Tuning a nanobody against SecB

The target is the preprotein translocase subunit SecB from Bacteroidota, and the site poses a problem of mixed chemistry. Its strands and neighbouring loops set aromatic and aliphatic side chains among glutamates and lysines. A binder has to cover the greasy parts while leaving nearby charges and backbone groups with suitable partners, whether those come from protein or water.

Target sequence: MKIQLENWKVLKLNFTSNEEVNTKENSFDLKTGHFYPEDELDTFGIGFEIEINDKRFDLNIETVFMFKLDKNISEEFKLSNFPKINAPAIAFPYLRAYISNLTLQSGFEPIMLPSINFVNLAEDKK

Starting nanobody (VHH): QVKLEESGGGLVQAGGSLRLSCAASERLSILSAVAWFRQAPGAEREFVAVILLIGDRIYYADSVKGRFTISRDNAKVTVYLQMNNLKREDTAVYFCAVGRDGRSVRNPEYYDYWGQGTQVTVSS

Here is the predicted structure of the unmutated complex.
Amino acid sequence: MKIQLENWKVLKLNFTSNEEVNTKENSFDLKTGHFYPEDELDTFGIGFEIEINDKRFDLNIETVFMFKLDKNISEEFKLSNFPKINAPAIAFPYLRAYISNLTLQSGFEPIMLPSINFVNLAEDKK
Amino acid sequence: QVKLEESGGGLVQAGGSLRLSCAASERLSILSAVAWFRQAPGAEREFVAVILLIGDRIYYADSVKGRFTISRDNAKVTVYLQMNNLKREDTAVYFCAVGRDGRSVRNPEYYDYWGQGTQVTVSS
């Protein structure tokens, strides 16, 4: 079974610089999800929704990553760890690099998001 | 905790139209799936339609395809089900549901939040 990241997009981007130093601690909140297009039986999507609160700016980004298999997706695949853990882990570095470049090109020192443990993130979902 | 309120049900003649609304108590994440299910007396809940907020991907049950249209407002707070050319077999309580697990959007077990339902009755 061959699985490839086919493409990805930024669906929503809100970037607001703070004119004064923010008194809040720097933080981020990452949410992930997956879905299966019914009209594309060999394809699934991974979504990221990230909110970043930095002293100098606030950033909200929504993205989608489309993966394609060399065969139709089975119910066993949907229940497996691949869509919950492996696919987000494959996709996340693209988002991390995008955010780093976005913040740098916006006149700030670039943000370097940490490595994410998607095993733990998947276990915390209800 | 998301609360869902359905509205727009009622009595309508066969061939008529109704528009159902599902209002969420808060803005929904783009990672949400919002679905309509229906339940006739003595039957199990049946999938009707779903919108995946990421990319506005929409799917319908075969029995309603071409007659029903799911949509949402720009604020991502209200989801609508436009039901045209209604038939007697569409008579049911219609439920709105919200979930984030994308494994099977047609399966009610994967939805976390449910409304109380709104009755749709189609007369001859």
């Amino acid at each position: 079974m061959k699985i490839q990241l086919e493409n990805w997009k930024v669906l929503k981007l809100n970037f607001t610089s703070n004119e004064e130093v923010n008194t809040k601690e720097n933080s981020f909140d990452l949410k992930t999800g997956h879905f299966y297009p019914e009209d594309e039986l060999d394809t699934f999507g991974i979504g990221f929704e990230i909110e970043i609160n930095d002293k100098r700016f606030d950033l909200n980004i929504e993205t989608v990553f489309m993966f394609k298999l060399d065969k139709n997706i089975s119910e066993e695949f949907k229940l497996s760890n691949f869509p919950k853990i492996n696919a987000p882990a494959i996709a996340f570095p693209y988002l991390r690099a995008y955010i780093s470049n976005l913040t740098l090109q916006s006149g700030f020192e670039p943000i370097m998001l940490p490595s994410i443990n998607f095993v733990n993130l998947a276990e915390d979902k209800k | 905790q998301v609360k869902l309120e359905e509205s727009g049900g009622g009595l309508v003649q066969a061939g008529g139209s109704l528009r159902l609304s599902c209002a969420a108590s808060e803005r929904l994440s783009i990672l949400s799936a919002v679905a309509w299910f229906r339940q006739a007396p003595g039957a199990e809940r049946e999938f009707v339609a779903v919108i995946l907020l990421i990319g506005d991907r929409i799917y319908y049950a075969d029995s309603v395809k071409g007659r029903f249209t799911i949509s949402r407002d720009n604020a991502k707070v209200t989801v609508y089900l436009q039901m045209n050319n209604l038939k007697r077999e569409d008579t049911a309580v219609y439920f709105c549901a919200v979930g984030r697990d994308g494994r099977s959007v047609r399966n009610p077990e994967y939805y976390d939040y449910w409304g109380q339902g709104t009755q749709v009755t189609v007369s001859s």

All structures here are models, and each gain, loss or tie in binding is a computed verdict, with nothing measured. Residues are numbered sequentially along each chain, without an antibody numbering scheme. Swaps always refer to the binder, and each trial modifies the current lead, meaning the best design so far.

At the outset, the binder's CDR1 loop lies over target residues K31 to G33 and reaches E49 and E62. CDR2 gathers around target F35 and P37, while CDR3 meets the backbone of target H34 and the charge of E38.

Trial 1. Next to the starting design, the R103→T + R106→K variant is predicted to bind worse. In CDR3, T103 escapes the like charge of target K84, keeps touching K78 and adds Y36. However, K106 only grazes target E38, with which R106 forms a salt bridge. Losing that ion pair plausibly outweighs any relief from repulsion. The starting design remains the current lead.

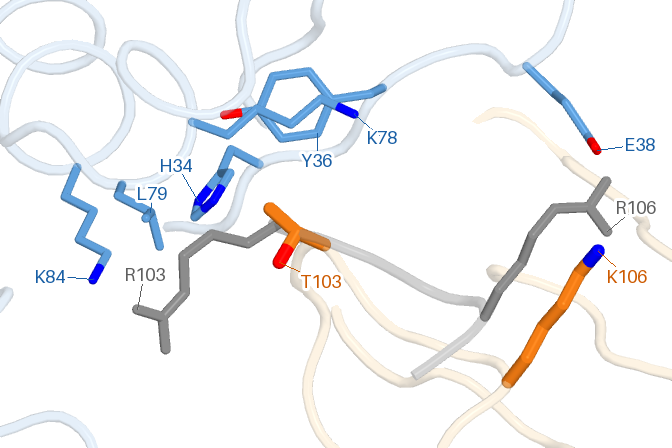
R103→T + R106→K near target Y36, E38, K78 and K84, with old side chains gray, new ones orange and target residues blue. Here and below, any dashes link polar atoms that lie close in one sampled model; the discussion ignores those that don't recur across predictions.

Trial 2. According to the prediction, L31→N + D101→T makes the binder better at holding the target. In CDR3, T101 hydrogen-bonds to the backbone of target H34, a residue that D101 hardly reaches. In CDR1, N31 gives up most of leucine's packing along target K31, T32, G33 and G47, but binder I30 moves against G47 and I54 against G33 and H34. The backbone bond and this repacking may outweigh the contacts lost. Both swaps are carried forward.

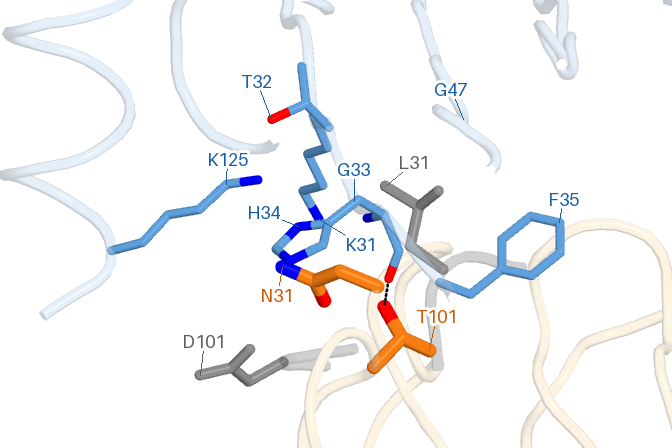
L31→N + D101→T beside target K31 to F35, G47 and K125.

Trial 3. With G55→A + T101→Y, affinity will probably decrease. Position 55 in CDR2 skims target L11 either way. Y101 rests against target H34 but loses the bond to its backbone, and the new packing of binder I30 and I54 disappears, although S29 and N31 gain hydrogen bonds. A bulky ring may hold CDR3 too far from the strand. Neither swap is kept.

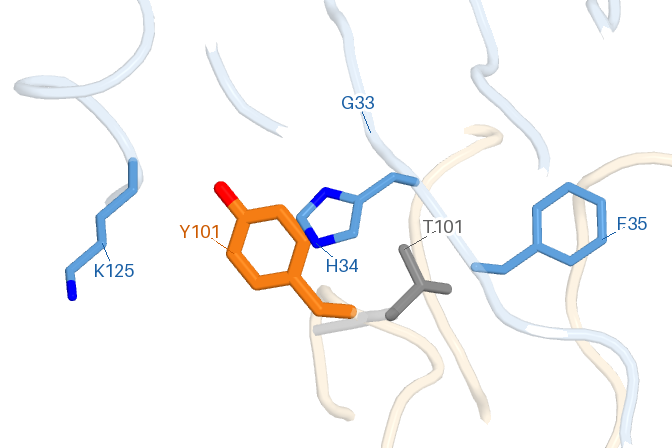
T101→Y near target G33, H34, F35 and K125.

Trial 4. The R57→Y + V105→T variant is built from the current lead and comes out as the stronger binder in the model. In CDR2, Y57 covers target F35 and P37, whereas arginine touches only F35; aromatic rings stack well against proline. In CDR3, threonine keeps valine's shape but adds a hydroxyl, turning a faint contact with target E38 into a hydrogen bond. Either could explain the gain, and both are adopted.

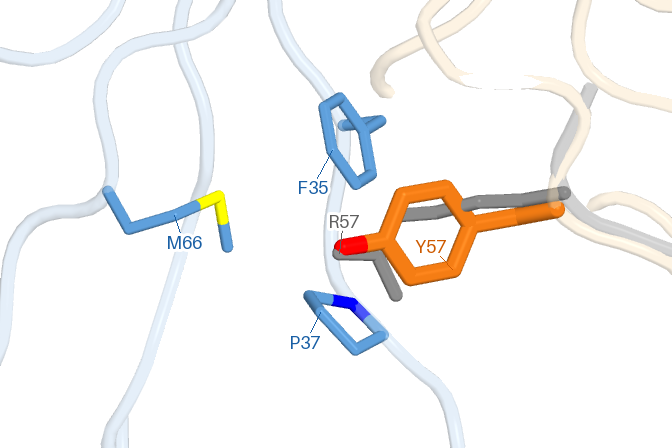
R57→Y beside target F35, P37 and M66.

Trial 5. Compared with the current lead, I54→N + Y57→M is predicted to bind far worse. The model cannot place this variant with confidence, so its contacts are unknown. In the current lead, I54 nestles among target G33, H34, F35, G47 and V64, while Y57 covers F35 and P37. A polar amide and a flexible chain presumably make a poor replacement for this hydrophobic cluster. The pair is discarded.

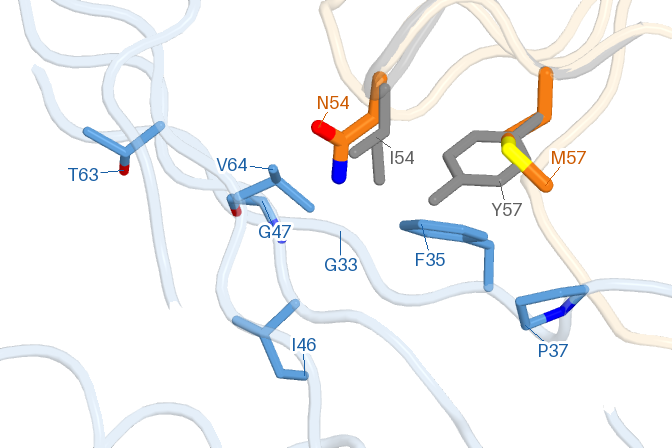
I54→N + Y57→M laid onto the earlier design's pose, near target G33, F35, P37, G47 and V64.

Trial 6. The calculation has A33→Q + R103→G improving the binder's hold. Neither position, in CDR1 and CDR3 respectively, touches the target steadily before or after. Elsewhere, binder S29 regains a hydrogen bond to target E49, N31 settles against G33 and T101 against F35, while I54 leaves G33 and H34. Binder R27 also moves away from the like charge of target K31. The effect seems indirect, perhaps through loop shape. This variant becomes the current lead.

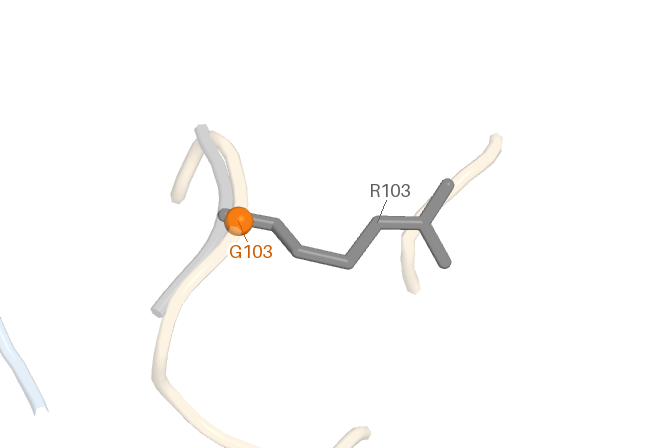
R103→G, with no target residue close enough to be drawn.

Trial 7. After I30→F + L52→F, affinity is expected to stay about where it is. In CDR1, F30 adds target T32, G47 and F48 to isoleucine's contacts with E49 and E62. In CDR2, F52 meets target F35 as leucine does. Binder Y59 gains a hydrogen bond to target D39, but S29 loses its bond to E49 and N31 slips off G33. The larger rings seem to trade one set of contacts for another, and the current lead stays.

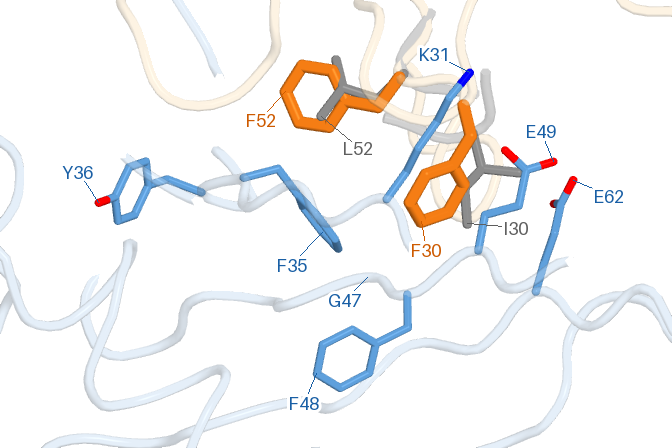
I30→F + L52→F among target F35, G47, F48, E49 and E62.

Trial 8. The G102→T + R106→Y variant is modelled as a much weaker binder than the current lead. Binder G102 pairs backbone to backbone with target H34, whereas T102 merely leans on that residue, perhaps because its branched side chain prevents the close approach. Y106 touches target E38 but has no charge to sustain the salt bridge. Two polar links give way to simple packing, and the variant is dropped.

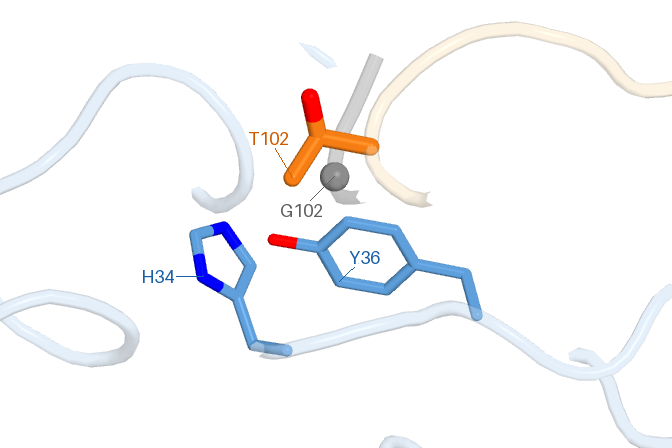
G102→T next to target H34 and Y36.

Trial 9. Set against the current lead, T101→D + T105→V binds far worse in the prediction. D101 looks well connected: it keeps the bond to the backbone of target H34 and adds a salt bridge with K125, though it leaves F35. V105, lacking a hydroxyl, loses the hydrogen bond to target E38. That loss, or the cost of stripping water from aspartate, may exceed what the new ion pair offers. Both threonines stay.

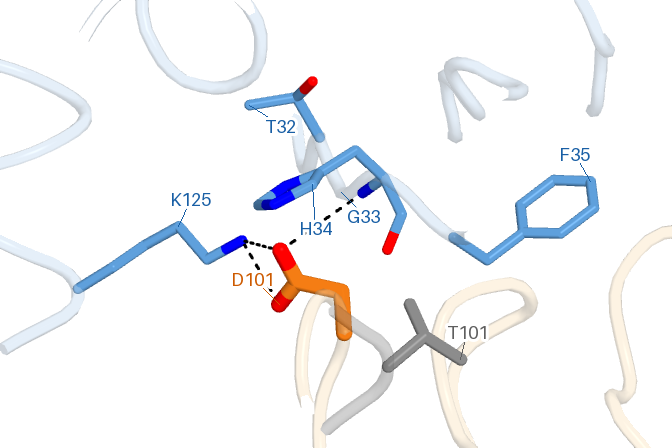
T101→D near target G33, H34, F35 and K125.

Trial 10. According to the model, G55→P + Y59→P leaves the binder much worse at holding the target. P55 reaches target F35, but P59 loses tyrosine's contact with P37 and its bond to the backbone of E38. Binder Y57 shifts from target F35 toward E38 and D39, and T105 releases E38. Two prolines, with their restricted backbones, probably distort CDR2. They are not retained.

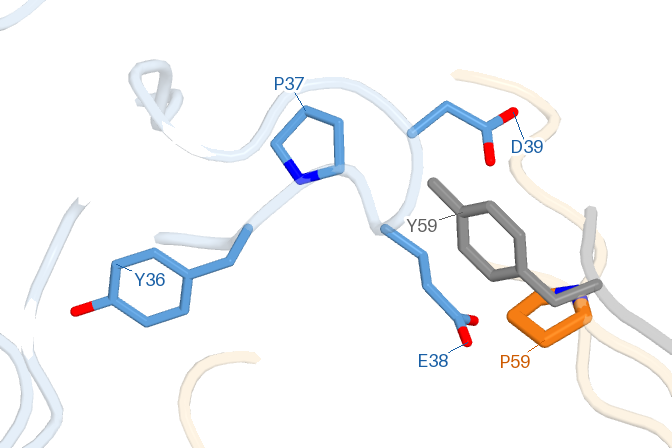
Y59→P beside target Y36, P37, E38 and D39.

Trial 11. With I58→T + N107→D, affinity will probably stay put. Neither position 58 in CDR2 nor 107 in CDR3 has a lasting contact with the target, before or after. Sitting next to interface residues in the sequence evidently need not make a side chain important. The current lead is unchanged.

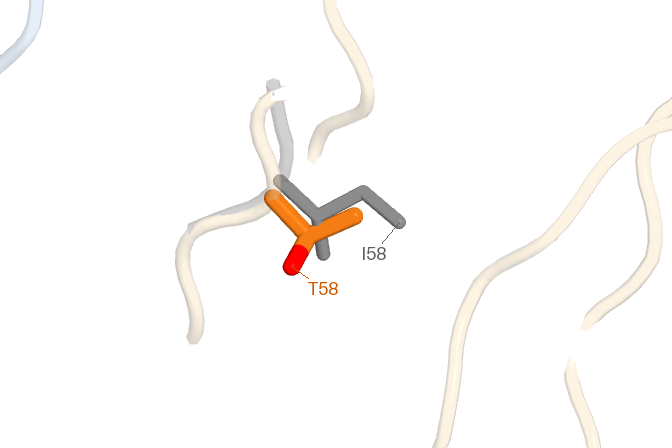
I58→T, with no target residue within drawing range.

Trial 12. Built from the current lead, N31→L + T101→D is the weaker binder by calculation. L31 recovers its broad contact with target K31, T32, G33 and G47. D101 bonds to the backbone of target H34 and pairs with K125, but again leaves F35. This reversal agrees with trial 2 without separating the two swaps. Since aspartate also makes the backbone bond here, threonine's advantage, if any, may lie in its neutrality and its packing. N31 and T101 remain.

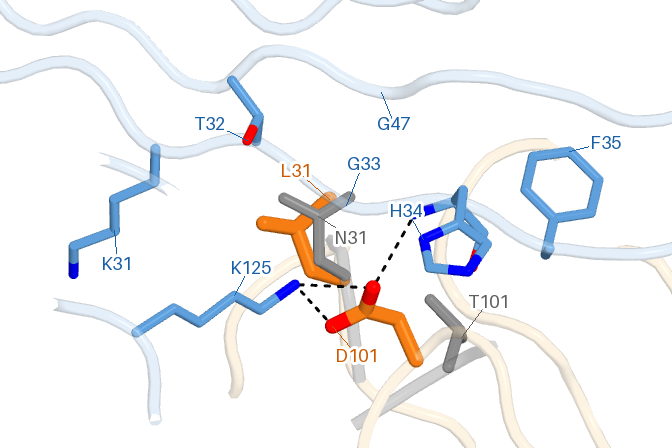
N31→L + T101→D along target K31 to F35, with G47 and K125.

Trial 13. Relative to the current lead, I30→V + R106→K is predicted to bind worse. V30 still touches target E49 and E62 and adds a backbone hydrogen bond to E49. This time K106 keeps the salt bridge with target E38, while binder Y59 loses contact with P37. The contacts explain little, though both variants carrying K106 fall behind, hinting that arginine's broader charged group suits this glutamate. The swaps are set aside.

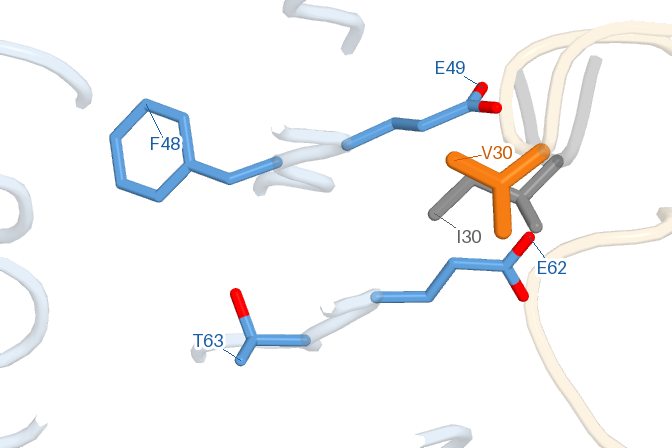
I30→V near target F48, E49, E62 and T63.

Trial 14. By the prediction, N31→G + Y59→D greatly weakens the binder's hold. G31 only brushes target T32 and G33. D59 gives up the ring's packing on target P37 and E38, along with the backbone bond, and brings a negative charge toward an acidic loop. Binder R106 also loses its salt bridge. Repulsion and lost packing are both likely contributors, and neither swap is adopted.

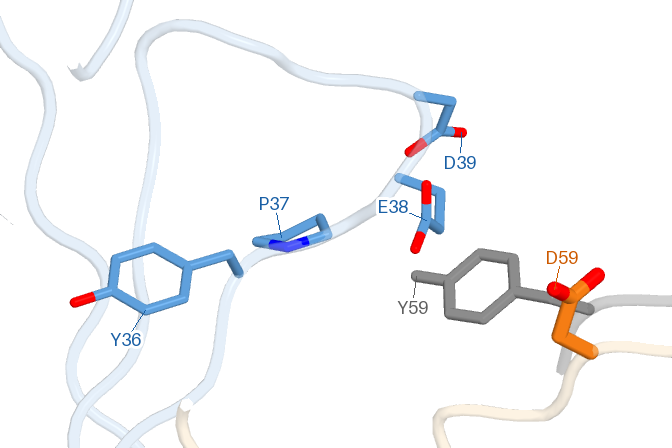
Y59→D facing target P37, E38 and D39.

Trial 15. Given I30→F + I54→E, affinity is expected to fall sharply. F30 again spreads over target T32, G47 and F48. E54 bonds to the backbone of target G47, but loses V64 and puts a carboxylate against F35. Because F30 is tolerated in trial 7, albeit with a different partner, suspicion falls on placing a charge in this hydrophobic patch. The current lead stands.

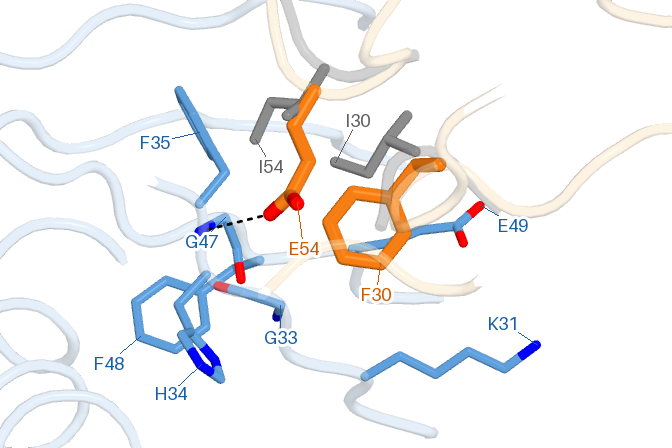
I30→F + I54→E among target K31, G33, F35, G47, F48 and E49.

Trial 16. The G55→L + Y59→L variant emerges from the calculation as a far weaker binder. L55 scarcely reaches target L11 and F35. L59 touches target E38 but loses P37 and the backbone bond, and binder T105 and R106 both let go of E38. Hydrophobic bulk alone apparently cannot replace tyrosine, although every swap at 59 has come with a second one. The variant is rejected.

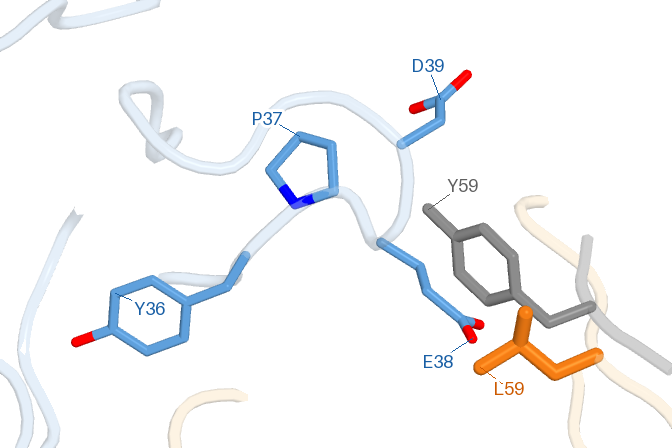
Y59→L beside target Y36, P37, E38 and D39.

Trial 17. Beside the current lead, Y57→R + G99→A is predicted to bind worse. R57 keeps target F35 but loses P37, mirroring trial 4. Position 99 in CDR3 makes no steady contact either way, yet binder T101 leaves target F35 and S29 loses E49, while N31 gains contacts. The result fits a preference for tyrosine at 57, though A99 may also disturb its loop. Neither swap is kept.

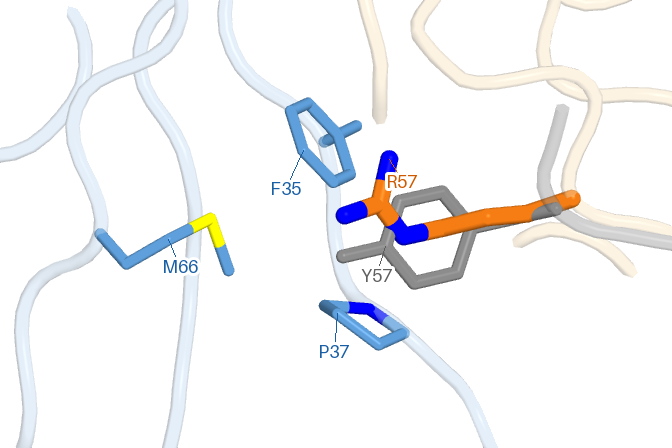
Y57→R near target F35, P37 and M66.

The best design overall is the one from trial 6, carrying L31→N + A33→Q + R57→Y + D101→T + R103→G + V105→T. It is predicted to bind far better than the start, and its interface is modelled with confidence.

Final nanobody: QVKLEESGGGLVQAGGSLRLSCAASERLSINSQVAWFRQAPGAEREFVAVILLIGDYIYYADSVKGRFTISRDNAKVTVYLQMNNLKREDTAVYFCAVGRTGGSTRNPEYYDYWGQGTQVTVSS

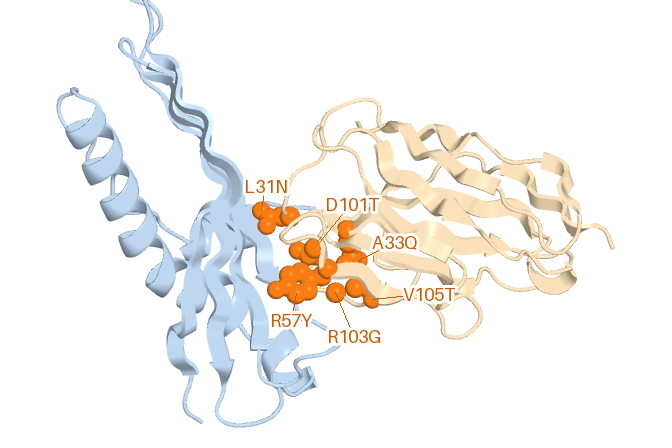
The whole final complex, with the target pale blue, the binder pale orange and side chains that differ from the start as orange spheres.

The swaps all come in pairs, so preferences at single positions remain inferences. The predictions favor a hydrophobic CDR2 around target F35, with L52 beside it, I54 extending to V64, and Y57 spanning F35 and P37. Binder Y59 continues this surface and bonds to the backbone of target E38. In CDR3, they favor a small, neutral T101 and an unhindered G102 against the backbone of target H34, with the hydroxyl of T105 and the charge of R106 holding E38.

On the other flank, binder R27 pairs with target E49 and E62, despite lying near K12, and framework K76 also pairs with E62. Binder S29 hydrogen-bonds to target E49, I30 supplies nonpolar contact and N31 rests on G33.

The predictions argue against polar or charged side chains at binder position 54, losing either CDR2 tyrosine, prolines at 55 and 59, added bulk at 101 or 102, and replacing R106. They favor preserving the cover over target F35 and P37 and the bonds to H34 and E38 ahead of collecting extra contacts.